The target is an 88-residue DUF2277 domain-containing protein, possibly one domain of a longer chain. Its binding site consists of a helical face, a short piece of another helix and flanking loops, and the binder is a 118-residue nanobody.

Target sequence: MCRNIKTLFNFEPPATEDEIRASALQFVRKLSGFNTPSQANAAAFARAVDDVADVARTLLASLQTQAEPRNRDVEAEKARERSRARFG

Starting nanobody sequence: QVQLQESGGGLVQAGGSLRLSCAASGTISELDVMGWYRQAPGKEREFVATISSGGNTLYADSVKGRFTISRDNAKNTVYLQMNSLKPEDTAVYYCAVLNPLNRRSNYWGQGTQVTVSS

Numbering is sequential along each chain and follows no antibody scheme. All structures and binding effects here come from computation, not experiment.

In the starting model, the nanobody's three binding loops, CDR1 to CDR3, and part of its framework meet the target helix that includes Asp54, Arg57, Thr58, Ala61 and Ser62. CDR3 also reaches the target stretch from Pro14 to Ile20. Substitutions always belong to the binder, and each variant is built from the reference, the best design so far, and compared with it.

Following Leu101→Ser, predicted affinity for the target is about the same as in the starting design, which remains the reference. This CDR3 leucine rests against target Thr16, Glu17 and Ile20, whereas serine forms a hydrogen bond to the backbone of target Ala15. The polar contact may compensate for the lost packing, or the packing may be worth little.

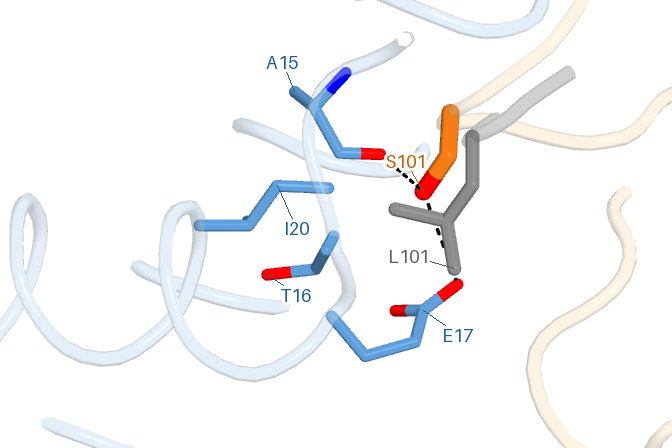
Leu101→Ser beside target Ala15, Thr16, Glu17 and Ile20, with the old side chain gray, the new one orange and target residues blue. Only one of the repeated predictions is pictured each time, with dashes for its possible hydrogen bonds; the text goes by what most predictions agree on, which may be fewer bonds.

The Asn56→Lys variant is predicted to bind less strongly than the reference. In CDR2, asparagine touches target Val55 and hydrogen-bonds to target Thr58. Lysine lies along target Asp54 and Val55, giving up that bond without forming a salt bridge to the aspartate. The short amide seems better matched to the threonine.

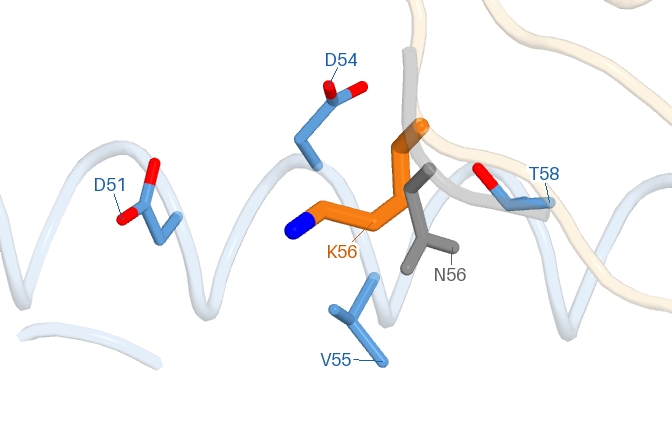
Asn56→Lys with target Asp51, Asp54, Val55 and Thr58.

The variant combining Leu58→Tyr and Leu98→Phe is predicted to be a far weaker binder. Leu58 in CDR2 normally meets target Thr58, and Leu98 in CDR3 meets target Ala61. With both aromatic rings present, the model cannot place the binder reliably. Crowding against the helix is plausible, but neither substitution can be blamed individually.

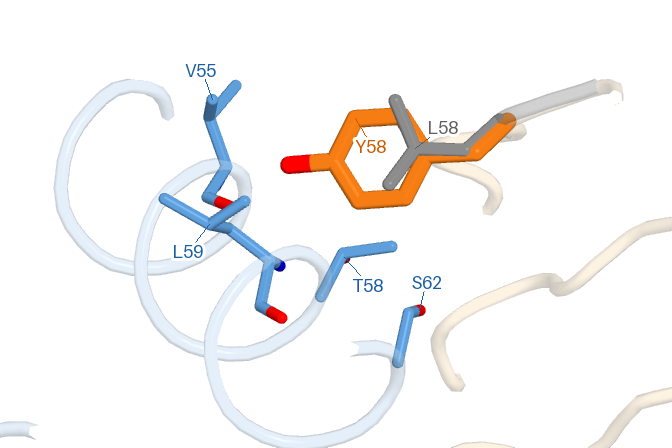
Leu58→Tyr, with the variant laid onto the earlier design's pose, near target Val55, Thr58, Leu59 and Ser62.

According to the prediction, Pro100→Ala makes the binder better at holding the target. The CDR3 proline touches target Arg57 and Ala61; alanine keeps both and adds Leu60, while binder Leu101 gains contact with target Ala15. Removing the proline ring may let the loop settle closer, with a small methyl group against the helix. Ala100 is carried forward in the new reference.

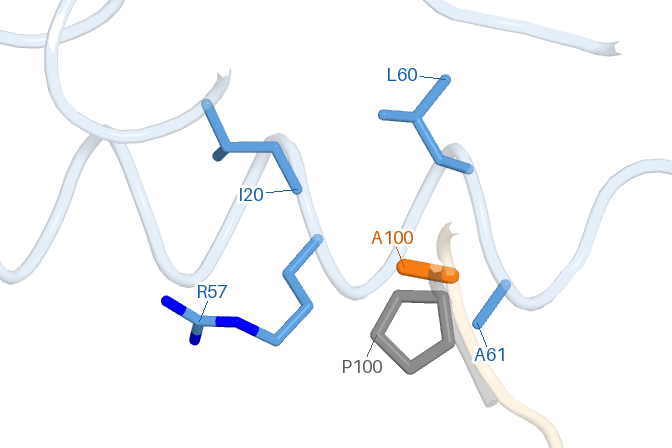
Pro100→Ala with target Ile20, Arg57, Leu60 and Ala61.

When Leu31→Pro is introduced, predicted binding holds roughly steady, and the reference is unchanged. Both residues at this CDR1 position lie against target Glu17 and Arg57. Proline's compact ring apparently serves about as well as leucine as a nonpolar surface beside these charged side chains.

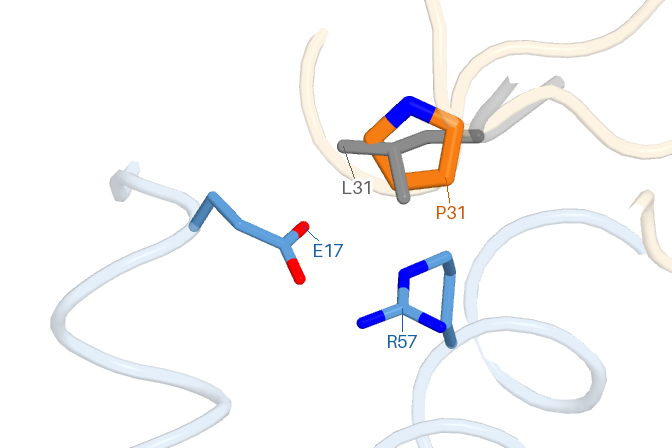
Leu31→Pro with target Glu17 and Arg57.

Predicted affinity falls sharply following Ser52→Asn. The CDR2 serine hydrogen-bonds to target Asp54, and the variant has no dependable bound arrangement from which to read new contacts. Asparagine can also donate hydrogen bonds, so polarity alone seems insufficient; the size and reach of serine's hydroxyl may matter.

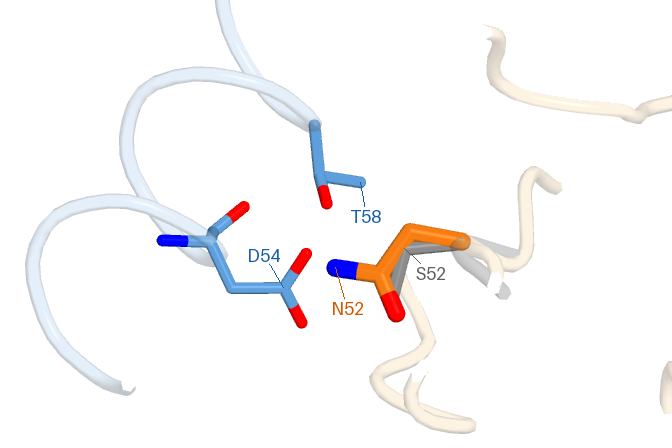
Ser52→Asn, with the variant laid onto the earlier design's pose, near target Asp54 and Thr58.

The Leu101→Thr variant is expected to bind about as strongly as the reference and is not carried forward. Leucine now touches target Ala15, Thr16 and Ile20. Threonine keeps Ala15 and Thr16 but loses Ile20, and binder Asn102 loses contact with target Pro14. Together with the serine result, this suggests that reaching Ile20 contributes little.

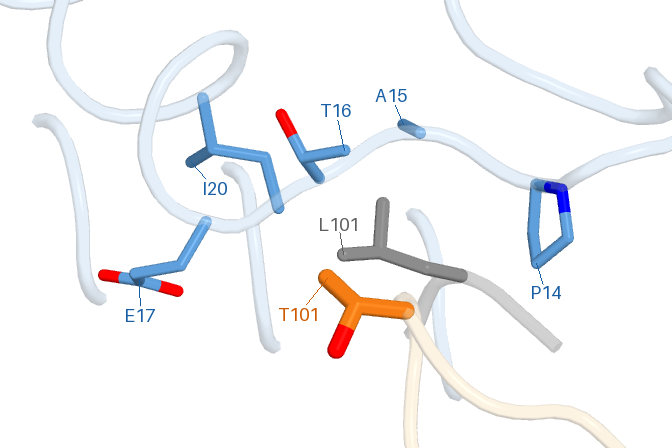
Leu101→Thr with target Pro14, Ala15, Thr16, Glu17 and Ile20.

The Val33→Leu variant is a much weaker binder in the prediction. Valine in CDR1 sits against target Thr58 and Ala61, in the middle of the helical face. With leucine, no convincing complex emerges. Both side chains are hydrophobic, so the likely difficulty is fitting a longer, differently branched one into the same space.

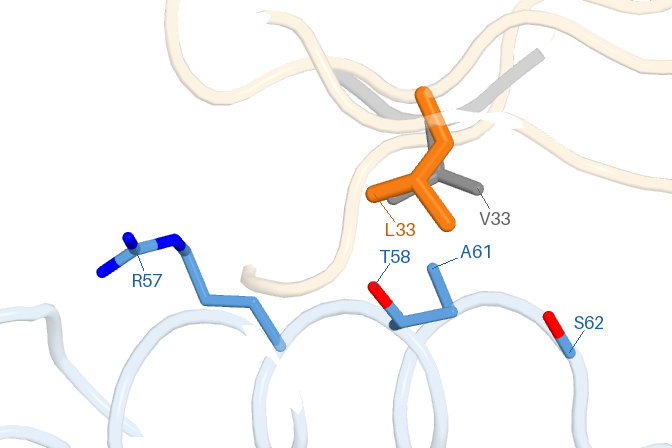
Val33→Leu with target Arg57, Thr58, Ala61 and Ser62.

The model finds that Asn56→Leu makes the binder worse at holding the target. Leucine touches target Asp54, Val55 and Thr58 but cannot make asparagine's hydrogen bond to Thr58. Lysine loses the same bond and also fares worse, which suggests that this polar contact is worth more than added nonpolar contact.

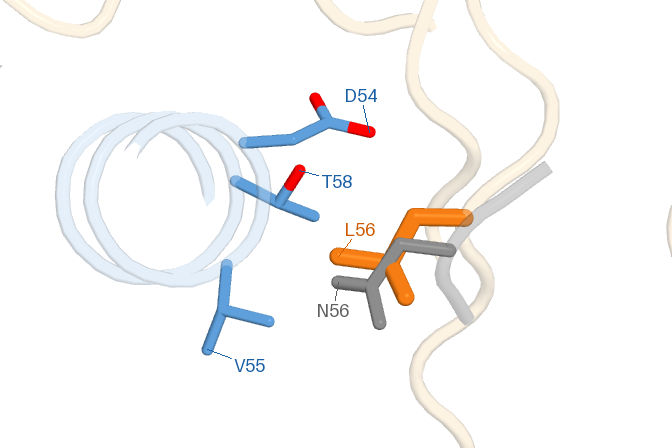
Asn56→Leu with target Asp54, Val55 and Thr58.

When Leu58→Ile and Arg103→Pro are introduced together, predicted binding declines. Isoleucine still meets target Thr58, as leucine does. In CDR3, the reference's Arg103 hydrogen-bonds to target Asn10 and the backbone of Thr65, whereas proline simply rests against target Phe9. The cost could come from those lost bonds, from isoleucine's different branching, or from both.

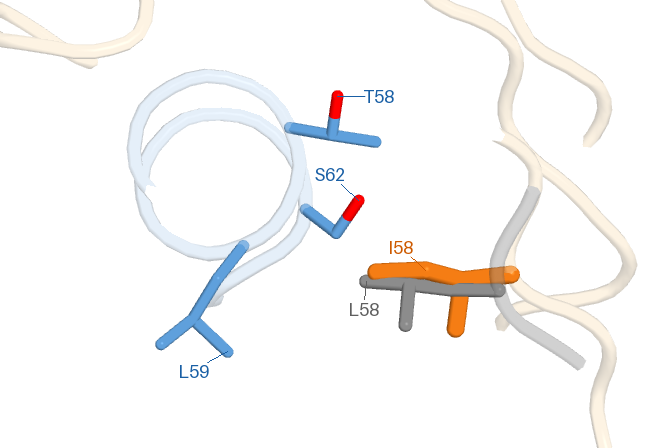
Leu58→Ile with target Thr58, Leu59 and Ser62.

Following Leu101→Val with Arg103→Pro, predicted affinity is roughly maintained, and the reference stays. Valine keeps target Ala15 and Thr16 and exchanges Ile20 for Glu17. Pro103 again lacks arginine's hydrogen bonds and here touches target Pro14, which binder Asn102 no longer contacts. Those bonds thus seem dispensable in this setting. That casts suspicion on Ile58 in the previous variant, although proline sits differently in the two models.

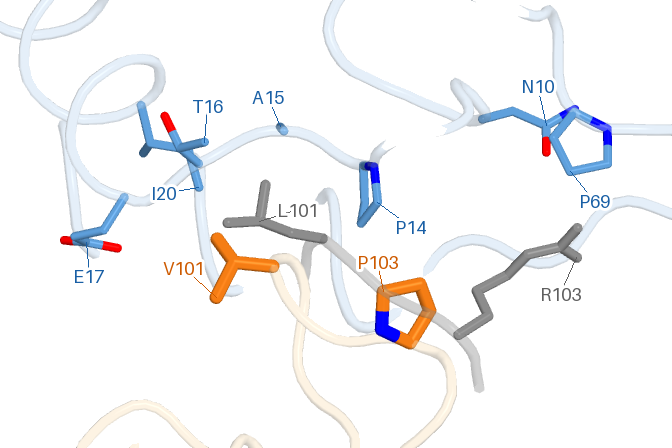
Leu101→Val and Arg103→Pro with target Asn10, Pro14, Ala15, Thr16, Glu17, Ile20 and Pro69.

The variant with Ala100→Pro and Arg103→Pro is computed to bind less strongly than the reference. Restoring Pro100 keeps target Arg57 and Ala61 but loses Leu60, and Pro103 finds no consistent partner in place of Asn10 and Thr65. Binder Leu58 also loses target Thr58, and Leu101 loses target Ala15. This agrees with the earlier advantage of alanine at 100, though the second proline may share the cost.

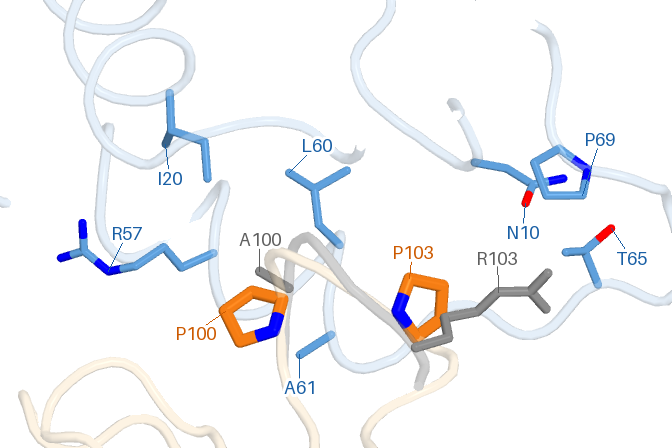
Ala100→Pro and Arg103→Pro with target Asn10, Ile20, Arg57, Leu60, Ala61, Thr65 and Pro69.

The Leu98→Val variant is predicted to be a far weaker binder. Leucine reaches target Ala61, while the valine variant cannot be docked with any certainty. A shorter side chain that branches next to the backbone may fail to fill the space or may alter the shape of CDR3. Since phenylalanine here also belongs to a much weaker variant, albeit a double one, leucine's particular shape probably matters.

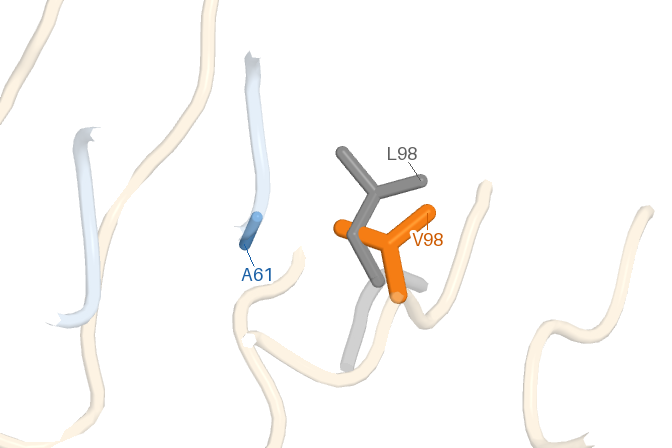
Leu98→Val with target Ala61.

According to the prediction, Ser52→Val makes the binder much worse at holding the target. Valine has no hydroxyl to bond with target Asp54, and the binder's placement again becomes uncertain. With both a polar and a nonpolar replacement faring poorly, this position appears to need serine's combination of small size and hydrogen bonding.

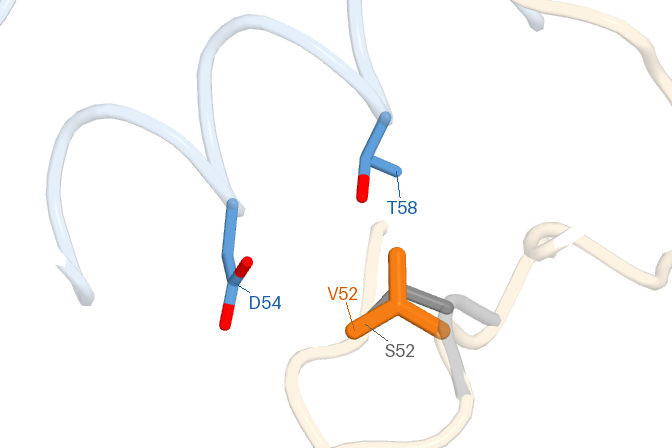
Ser52→Val with target Asp54 and Thr58.

When Gly54→Glu and Arg103→Ser are introduced, predicted binding declines steeply. In the reference, CDR2 Gly54 only grazes target Asp54, and Arg103 bonds to target Asn10 and Thr65; the variant yields no trustworthy complex. Glutamate would bring negative charge toward target Asp50, Asp51 and Asp54, making repulsion a reasonable inference. The substitutions are not tested separately, however.

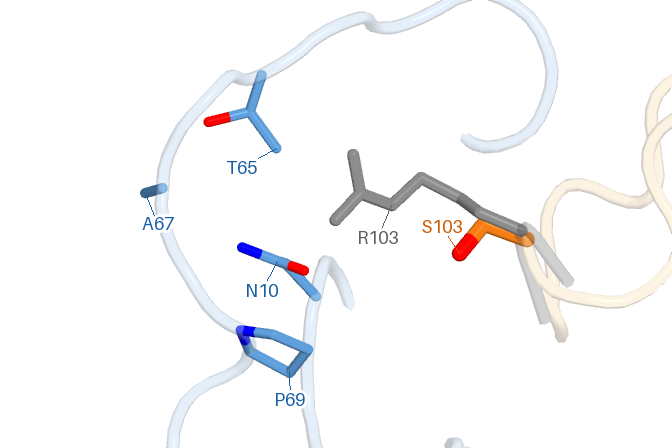
Arg103→Ser, with the variant laid onto the earlier design's pose, near target Asn10, Thr65, Ala67 and Pro69.

Predicted affinity increases following Gly54→Arg with Asn102→Asp. Where glycine offers almost no contact, arginine lies along target Asp50 and Asp54 and forms a salt bridge with Asp51, although it also approaches the like charge of target Arg47. In CDR3, Asp102 touches target Pro14 just as asparagine does. A positive side chain on an acidic patch is the more evident explanation, but no variant isolates it. Both substitutions enter the reference.

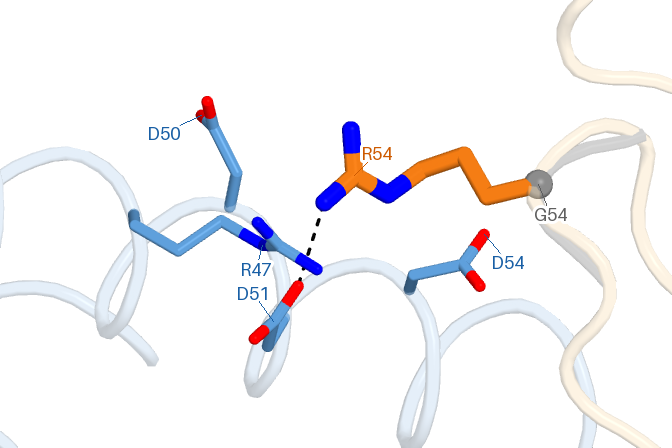
Gly54→Arg with target Arg47, Asp50, Asp51 and Asp54.

The variant with Val33→Met and Leu58→Val is predicted to bind far less strongly than this reference. Val33 normally meets target Thr58 and Ala61, and Leu58 meets the same threonine; with both replaced, the model finds no reliable fit. Methionine may be too long, as leucine seems to be at 33, and valine may suit 58 poorly. Their contributions cannot be separated.

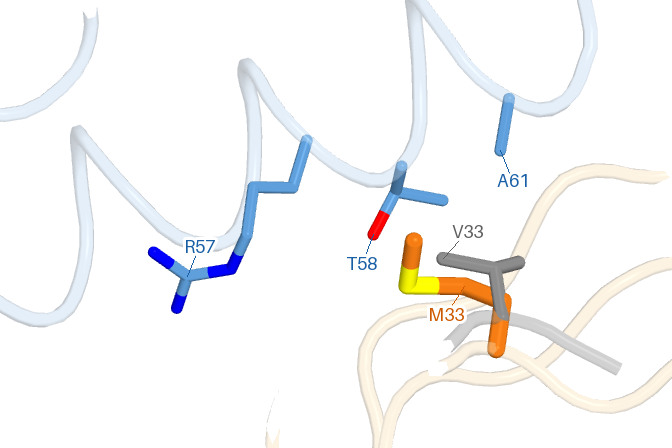
Val33→Met with target Arg57, Thr58 and Ala61.

The best design overall carries Gly54→Arg, Pro100→Ala and Asn102→Asp. It is predicted to bind far better than the starting nanobody, with moderate confidence in the modelled interface.

Final nanobody sequence: QVQLQESGGGLVQAGGSLRLSCAASGTISELDVMGWYRQAPGKEREFVATISSRGNTLYADSVKGRFTISRDNAKNTVYLQMNSLKPEDTAVYYCAVLNALDRRSNYWGQGTQVTVSS

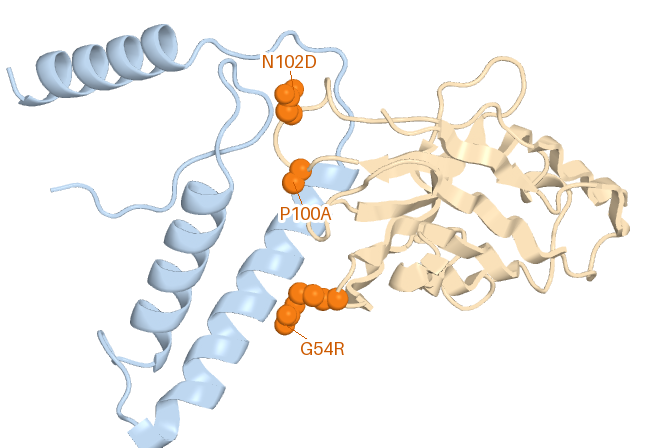
The final complex, with the target pale blue, the binder pale orange and the side chains that differ from the start as orange spheres.

The predictions favor a binder that fits closely along the target helix from Asp54 to Ser62. Around target Thr58 and Ala61, they favor aliphatic side chains of particular shapes: Val33, Leu98 and, less certainly, Leu58. A small alanine at 100 is preferred to proline against target Arg57, Leu60 and Ala61. The polar contacts to keep are binder Ser52 with target Asp54 and binder Asn56 with target Thr58. In the framework, Tyr37, Arg45 and Phe47 join CDR2 Thr50 around target Ser62 and Gln64, though no variant tests their importance.

At the acidic patch formed by target Asp50, Asp51 and Asp54, the predictions favor arginine at binder position 54, with the caveat that it is tested only alongside Asp102. The edges appear more tolerant: position 31 accepts proline, and position 101 accepts serine or threonine, or valine when paired with Pro103. In the final model, binder Arg103 bonds to target Asn10 and Arg104 forms a salt bridge with target Glu12, but neither is shown to be essential.

The changes to avoid, on these predictions, are longer side chains at 33, reshaping Leu58 or Leu98, replacing the hydrogen-bonding residues at 52 and 56, restoring proline at 100 and, probably, placing negative charge at binder position 54.